Researcher: The target is a bacterial arylformamidase, with this sequence: MHTGNGPSIDQCDLSRYLGRCQVLRVKVARGQRVGPISQTITAEKVLIATDTYPSPEEQFAEDFAALSVEMIAALAAQGVHLIGIDTPSVDLFASKDLPAHAACLNYDIAILEGLVLSQVPEGEYELIALPLRLEGYDASPVRAILRTC

The starting design is an 89-residue minibinder: MKLFYKIGNEYILPAFASPEPFSKKEEKIIIALLFAYYAIVAKKDKEVARKKFKETLEEIIKDEDEEDAEEIREEAEEAFELLLEFLGV

Predicted structure:
């Protein structure tokens, strides 16, 4: 497990989990990566609704969609510092490597996974998604709040 | 209990914040924990969460060789107990 002297999540990282965010709904087939999008990006926090895993109460299924490195790079170039997705991972389950996670790390982008966005309309919101630190792991459960602006 | 709520002008949603996974094995463990967390957020008792965790984990590792599968199980079960302790269940 990691112990280090870098900025703690309760200091520098929290600004990424609070504030203006944009929910985007994209069309993508199961098992595919979302490519670069044409919608105007209006916030530094973007939540991607793929609708490829809309009911996590169902049995786990491997064929959820994921993000492409190209999409992540394009969002980073527009100042995005948080990307959320409505699938269990930003990478394809079948992928041996984690190229979307690696891209997010490279561009210093925080990740939210497992969001339930099926009934959240496209648009702009105020995000409150403070991570609860899980000792011993680098992942943290959250209760994310999206407030209409 | 639902996984999400709409209350007035707010949506309340589950998620995992995952700043940097270290390996594919760690990603698999995190996915299994997410499904346990869904059960906890839906206010199921911890035995339902444990069942959901184990069912999801076994599906995720079904194609691993037995040595790797057992390694993942051991680490994942430790992580699951930490999740329960952290959430107070």
């Amino acid at each position: 497990m990691h112990t280090g002297n870098g900025p703690s999540i309760d200091q520098c990282d929290l600004s990424r989990y609070l504030g203006r965010c944009q929910v985007l709904r994209v069309k993508v087939a199961r098992g595919q990566r979302v490519g670069p999008i044409s919608q105007t990006i209006t916030a530094e926090k973007v939540l991607i609704a793929t609708d490829t895993y809309p009911s996590p109460e169902e049995q786990f299924a491997e064929d959820f969609a994921a993000l492409s490195v190209e999409m992540i790079a394009a969002l980073a170039a527009q100042g995005v510092h948080l990307i959320g997705i409505d699938t269990p991972s930003v990478d394809l389950f079948a992928s041996k490597d984690l190229p979307a996670h690696a891209a997010c790390l490279n561009y210093d982008i925080a990740i939210l996974e497992g969001l339930v966005l099926s009934q959240v309309p496209e648009g702009e919101y105020e995000l409150i998604a403070l991570p609860l630190r899980l000792e011993g792991y680098d992942a943290s459960p959250v209760r994310a709040i999206l407030r209409t602006c | 209990m639902k996984l999400f709520y709409k209350i007035g002008n707010e949506y309340i949603l589950p998620a995992f914040a995952s700043p940097e996974p270290f390996s594919k094995k760690e990603e698999k463990i995190i996915i299994a924990l997410l499904f346990a967390y869904y059960a906890i957020v839906a206010k199921k008792d911890k035995e339902v969460a444990r069942k959901k965790f184990k069912e999801t984990l076994e599906e995720i590792i079904k194609d691993e060789d037995e040595e790797d599968a057992e390694e993942i199980r051991e680490e994942a079960e430790e992580a699951f107990e930490l999740l329960l302790e952290f959430l107070g269940v």

How does it sit on the target?

Modeller: Every structure and outcome here is computed, not measured. Binder residues 10 to 18 form a strand that hydrogen-bonds to the target backbone at I111, E113, S140, V142, A144 and L146. The binder's first helix lies across target P88, F93 and G114, its second covers target F60, and its third reaches target Y137 and P141.

Researcher: What happens with S to A at position 18 and P to V at position 21 of the binder?

Modeller: The pair is predicted to improve binding over the start and becomes the running best. Binder A18 keeps the backbone hydrogen bond to target I111, V21 only grazes target H101 where proline packed, and binder F22 leaves target D138. These contacts don't explain the gain, and neither mutation is isolated.

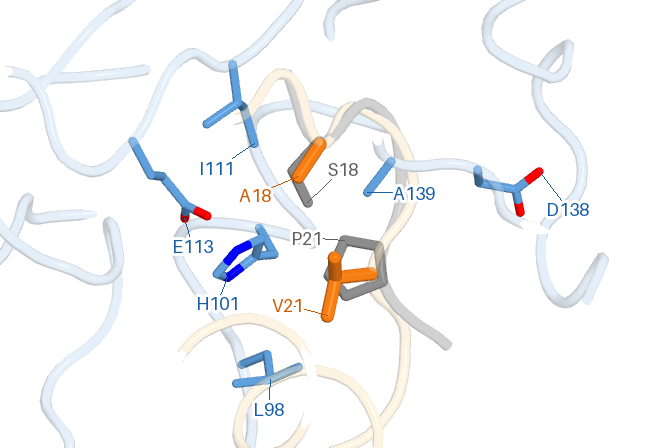
Binder S to A at position 18 and P to V at position 21, with old side chains gray, new ones orange, and target residues, including H101 and I111, blue. Throughout, dashed lines are the polar contacts of just the one model drawn; the text goes by what most predictions agree on, which may be fewer bonds.

Researcher: And adding L to M at position 13?

Modeller: Predicted affinity increases, so M13 is carried forward. Like leucine, it touches target L115 and L146, but it exchanges V120 for V116 and L117. A flexible, unbranched chain probably fits this hydrophobic pocket better.

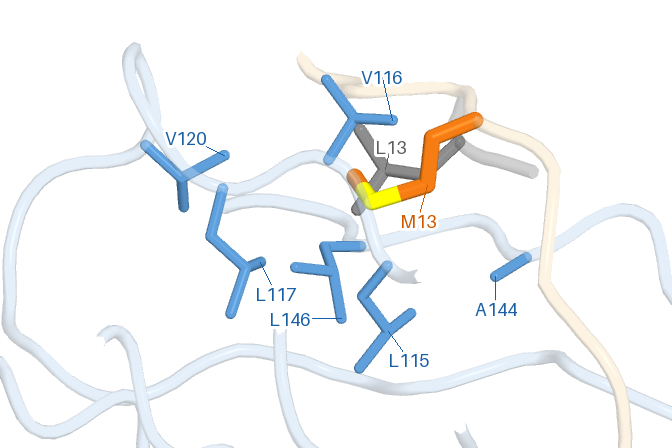
L to M at binder position 13, among target L115, V116, L117 and L146.

Researcher: What about A to V at position 15?

Modeller: Predicted binding is greatly reduced from the running best. Alanine's side chain meets only target L115, while valine also meets L112, E113, V142 and A144. Binder Y11 and P14 lose contacts, suggesting that the extra bulk pushes the strand out of place.

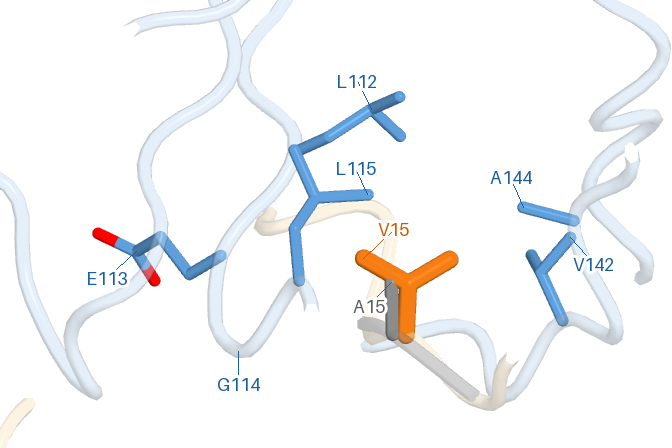
A to V at binder position 15, beside target L112, L115 and V142.

Researcher: P to V at position 14, with V to D at position 41?

Modeller: Together they are predicted to be strongly deleterious. Binder P14 rested on target V116 and binder V41 on target R143, but the variant cannot be placed reliably, so the cause stays open.

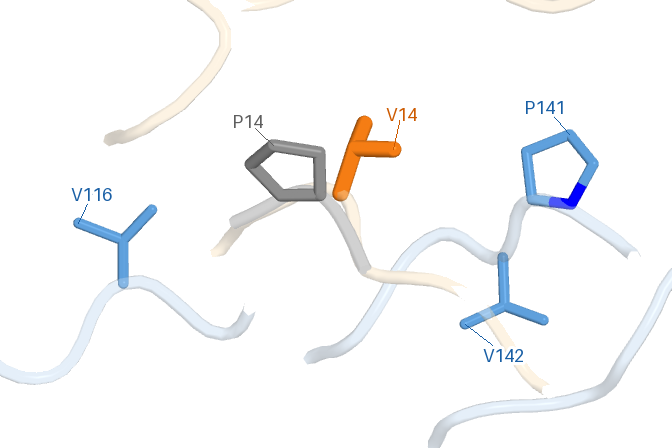
P to V at binder position 14, near target V116, P141 and V142.

Researcher: How does I to Q at position 60 fare?

Modeller: Predicted affinity decreases sharply. Glutamine still lies against target F60 and F93, but its polar amide is probably a poor replacement for isoleucine's hydrocarbon beside two aromatic rings.

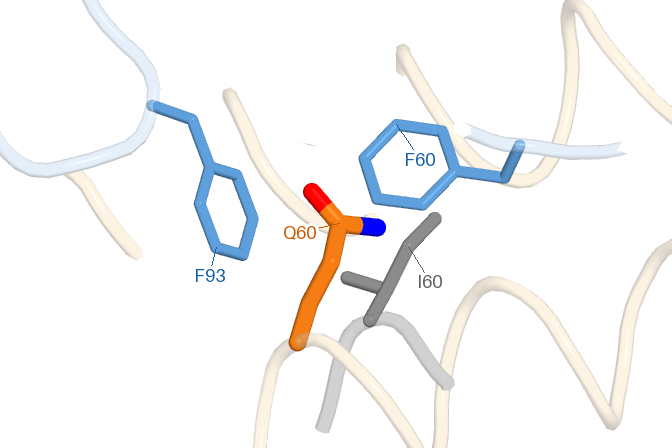
I to Q at binder position 60, with target F60 and F93.

Researcher: Take K to V at position 24, E to W at position 27 and Y to V at position 38.

Modeller: That variant is predicted to impair binding severely. Binder K24's hydrogen bonds to the target backbone at L92, F93 and S95 give way to a contact with K96, and binder Y38's bond to target G114 disappears. Binder W27 keeps the bond to target S89 and packs more widely. The lost bonds may outweigh that packing, though the effects can't be separated.

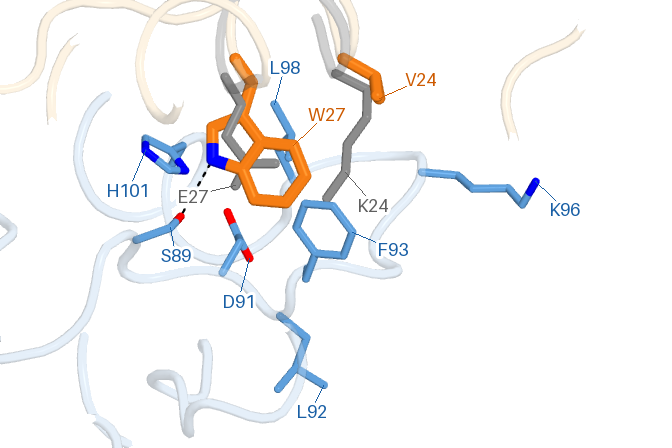
Binder E to W at position 27 and K to V at position 24, near target S89, F93 and K96.

Researcher: What does M to Y at position 13 do?

Modeller: Predicted binding is much reduced. Tyrosine retains the backbone bond to target A144 but loses methionine's packing against L115, V116, L117 and L146. The rigid ring seems too large for the pocket.

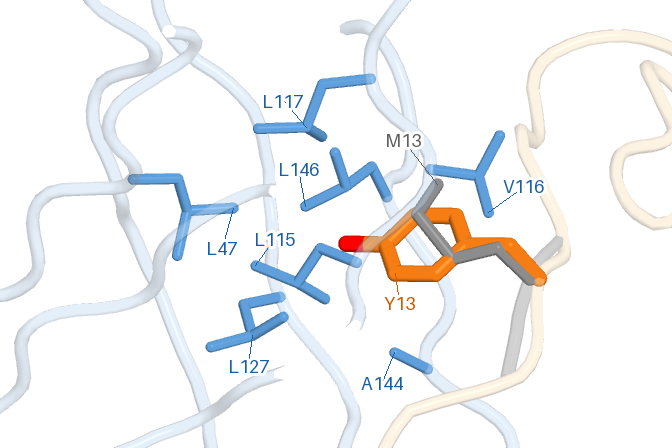
M to Y at binder position 13, with target L115, L117, A144 and L146.

Researcher: S to A at position 23, plus K to E at position 52?

Modeller: This pair is predicted to be deleterious. Either residue at binder position 23 only brushes target L98. Binder K52 donated a hydrogen bond to the backbone of target E58, whereas glutamate finds no lasting partner. An acid may be unwelcome beside that acidic loop, although this mutation isn't tested alone.

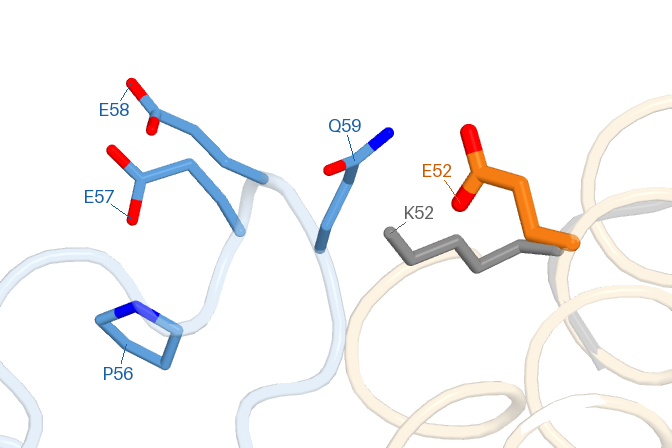
K to E at binder position 52, beside target P56, E57, E58 and Q59.

Researcher: And I to T at position 31?

Modeller: Predicted affinity decreases. Isoleucine spans target F60 and P88, while threonine reaches only F60. The smaller, more polar side chain probably covers this nonpolar patch less well.

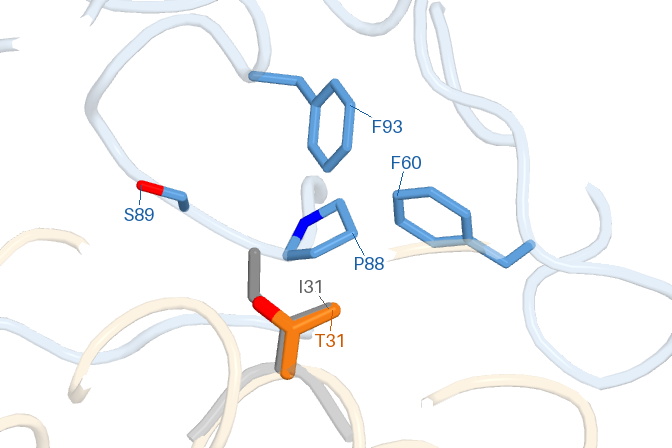
I to T at binder position 31, near target F60 and P88.

Researcher: What about L to R at position 3?

Modeller: It is predicted to impair binding greatly. Arginine trades leucine's packing on target P56 for a salt bridge with E57, while binder Y11, P14 and F35 lose packing on target L146, V116 and P88, respectively. The charge pair apparently cannot repay those losses.

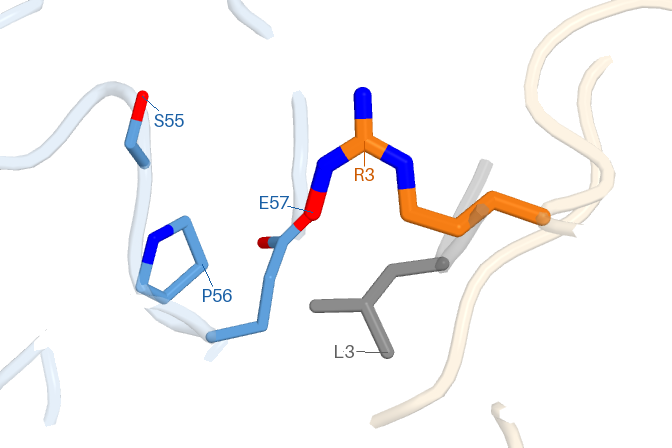
L to R at binder position 3, with target P56 and E57.

Researcher: How about F to M at position 16?

Modeller: Predicted binding is improved, and M16 joins the running best. It keeps phenylalanine's backbone bond to target E113 and its packing on A139, S140 and P141. Binder L33 gains target L134 and A139, and binder I31 moves from target F60 to S89. The slimmer side chain may let the neighbouring helix settle differently.

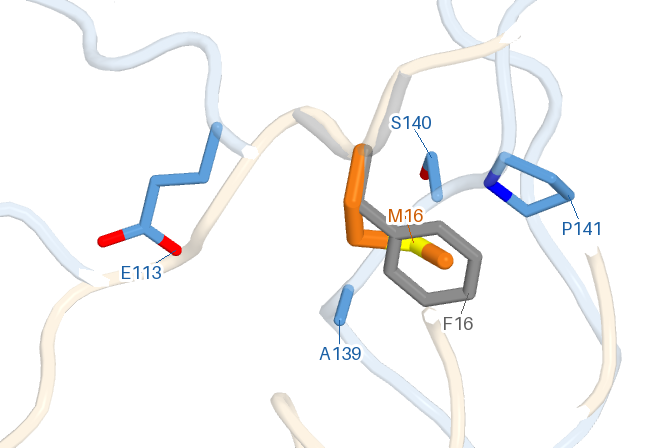
F to M at binder position 16, against target E113, A139, S140 and P141.

Researcher: What follows from E to R at position 27?

Modeller: The mutation is predicted to be highly deleterious, and no dependable bound arrangement emerges. Binder E27 hydrogen-bonded to target S89 and packed on L98 and H101. Nearby target D91 makes a positive charge look attractive, but arginine may be too long here, or be repelled by binder K24.

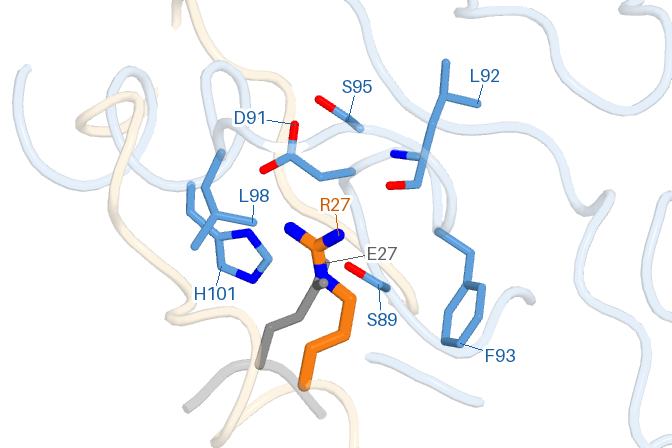
E to R at binder position 27, overlaid on the earlier pose near target S89, D91 and H101.

Researcher: Consider K to Q at position 24, I to V at position 60 and E to R at position 75.

Modeller: Predicted affinity decreases steeply. Binder Q24 keeps the bond to target S95 and touches K96, but loses the bonds to L92 and F93. Binder V60 still meets target F60 and F93, while R75 gives up glutamate's contacts with target M1 and Y137. Any of the three could contribute.

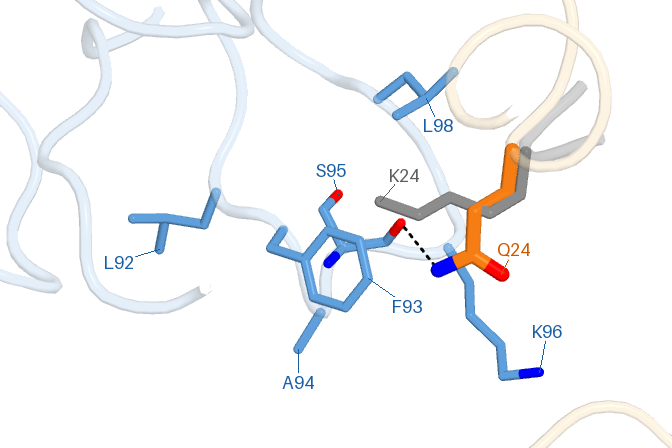
K to Q at binder position 24, beside target L92, F93, S95 and K96.

Researcher: E to G at position 20, with K to R at position 52?

Modeller: Predicted binding is reduced. Binder R52 bonds to the target backbone at P56 and E57 as well as E58, but G20 loses glutamate's packing on target L105. That loss, or a floppier loop, might offset the added bonds, though arginine could carry its own cost.

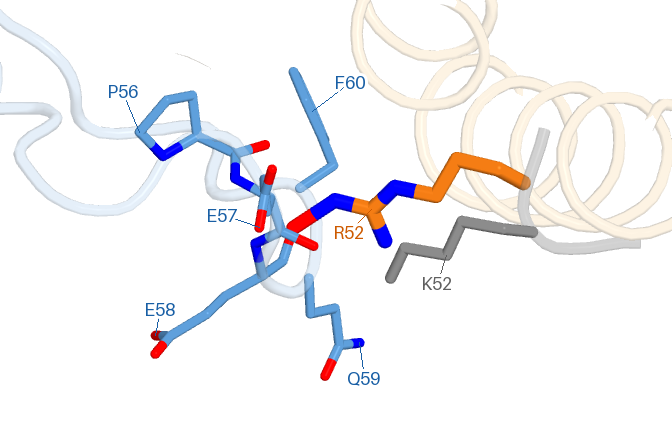
K to R at binder position 52, with target P56, E57 and E58.

Researcher: What of M to Y at position 13, A to V at position 42 and E to D at position 78?

Modeller: The combination is predicted to impair binding heavily. Binder Y13 now packs on target Q119, V120, P121 and Y125, and its backbone bonds to L146 instead of A144. That is roughly binder Y11's former place, suggesting the strand slips by two residues. The other mutations lose only faint contacts with target E57 and Y137.

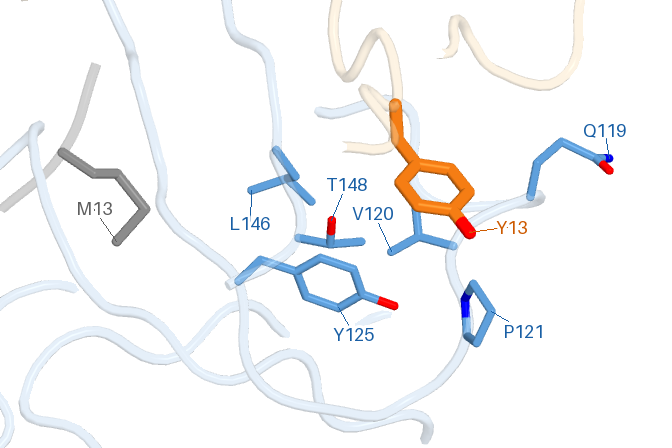
M to Y at binder position 13, with the old binder overlaid on the new pose near target V120, Y125 and L146.

Researcher: And E to L at position 10?

Modeller: It is predicted to be deleterious. Leucine preserves the packing on target I145 and R147 but cannot form glutamate's salt bridge with R147, so the charge probably matters.

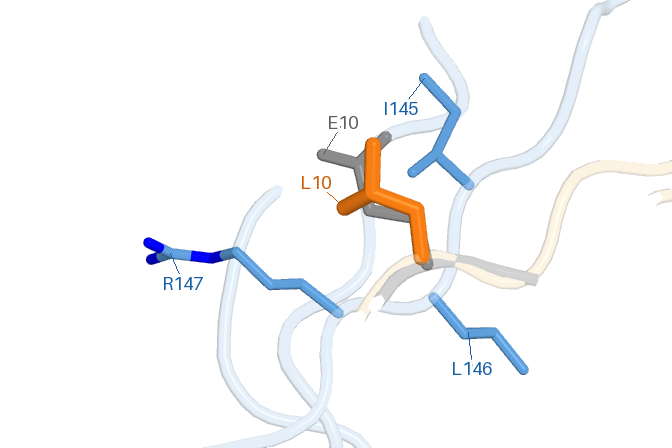
E to L at binder position 10, beside target I145 and R147.

Researcher: What does I to V at position 60 do alone?

Modeller: Predicted affinity decreases. Valine touches target F60 and F93 as isoleucine does, but with one carbon fewer it presumably fills the space less snugly.

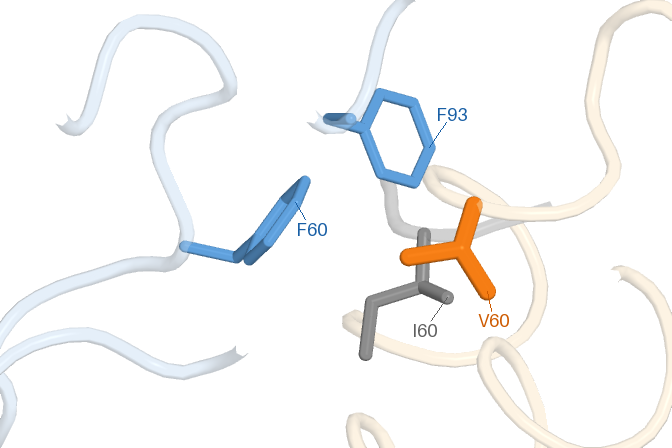
I to V at binder position 60, with target F60 and F93.

Researcher: E to R at position 27, together with A to G at position 79?

Modeller: Predicted binding is drastically reduced. Binder E27 bonded to target S89 and binder A79 rested on target Y137, but this variant has no trustworthy placement. R27 alone behaves similarly, so it may be enough to explain the result.

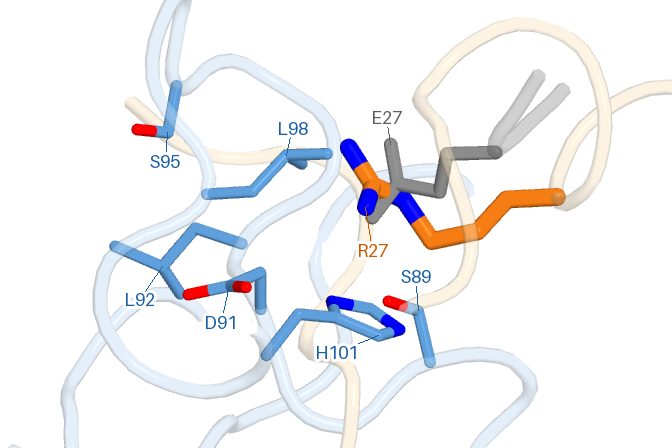
E to R at binder position 27, superimposed on the earlier pose beside target S89, D91 and L98.

Researcher: P to N at position 19, E to R at position 75 and A to G at position 79?

Modeller: This variant is predicted to be beneficial, and all three mutations are kept. Binder N19 replaces proline's packing on target D138 and A139 with hydrogen bonds to target Y17 and the I111 backbone. Binder R75 leaves target M1, bonds to the G136 backbone and packs on Y137. Binder G79 swaps packing for a backbone bond to that tyrosine, which binder I29 and L33 now also touch. The new bonds and closer enclosure of Y137 plausibly help, but no single mutation can be credited.

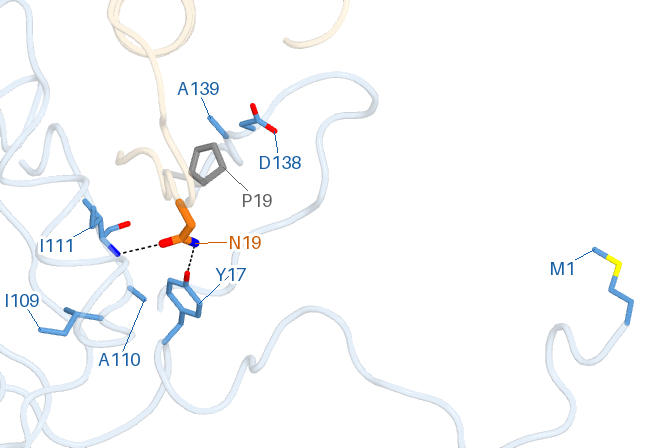
P to N at binder position 19, near target Y17, I111, D138 and A139.

Researcher: Which design is best overall?

Modeller: That variant, whose predicted binding is greatly improved over the start. It carries M13, M16, A18, N19, V21, R75 and G79: MKLFYKIGNEYIMPAMAANEVFSKKEEKIIIALLFAYYAIVAKKDKEVARKKFKETLEEIIKDEDEEDAEEIRERAEEGFELLLEFLGV

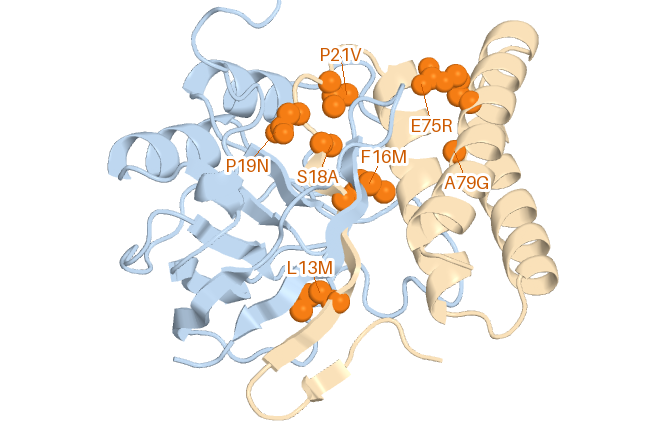
The final complex, with the target pale blue, the binder pale orange and side chains that differ from the start as orange spheres.

Researcher: So what does this target want from a binder?

Modeller: The predictions favor a binder strand paired with the target backbone, with glutamate at position 10 facing target R147, flexible hydrophobic methionines at 13 and 16, and a small alanine at 15. On the binder's helices they favor isoleucine at 31 and 60, covering the patch formed by target F60, P88 and F93, and glutamate at 27 beside target S89.

Less certainly, because the evidence comes from combined mutations, they favor hydrogen-bond donors to the target backbone at binder N19, K24, Y38, K52 and R75, and packing around target Y137. They disfavor tyrosine at binder position 13, extra bulk at 15, arginine at 3 or 27, and smaller or polar residues at 31 and 60.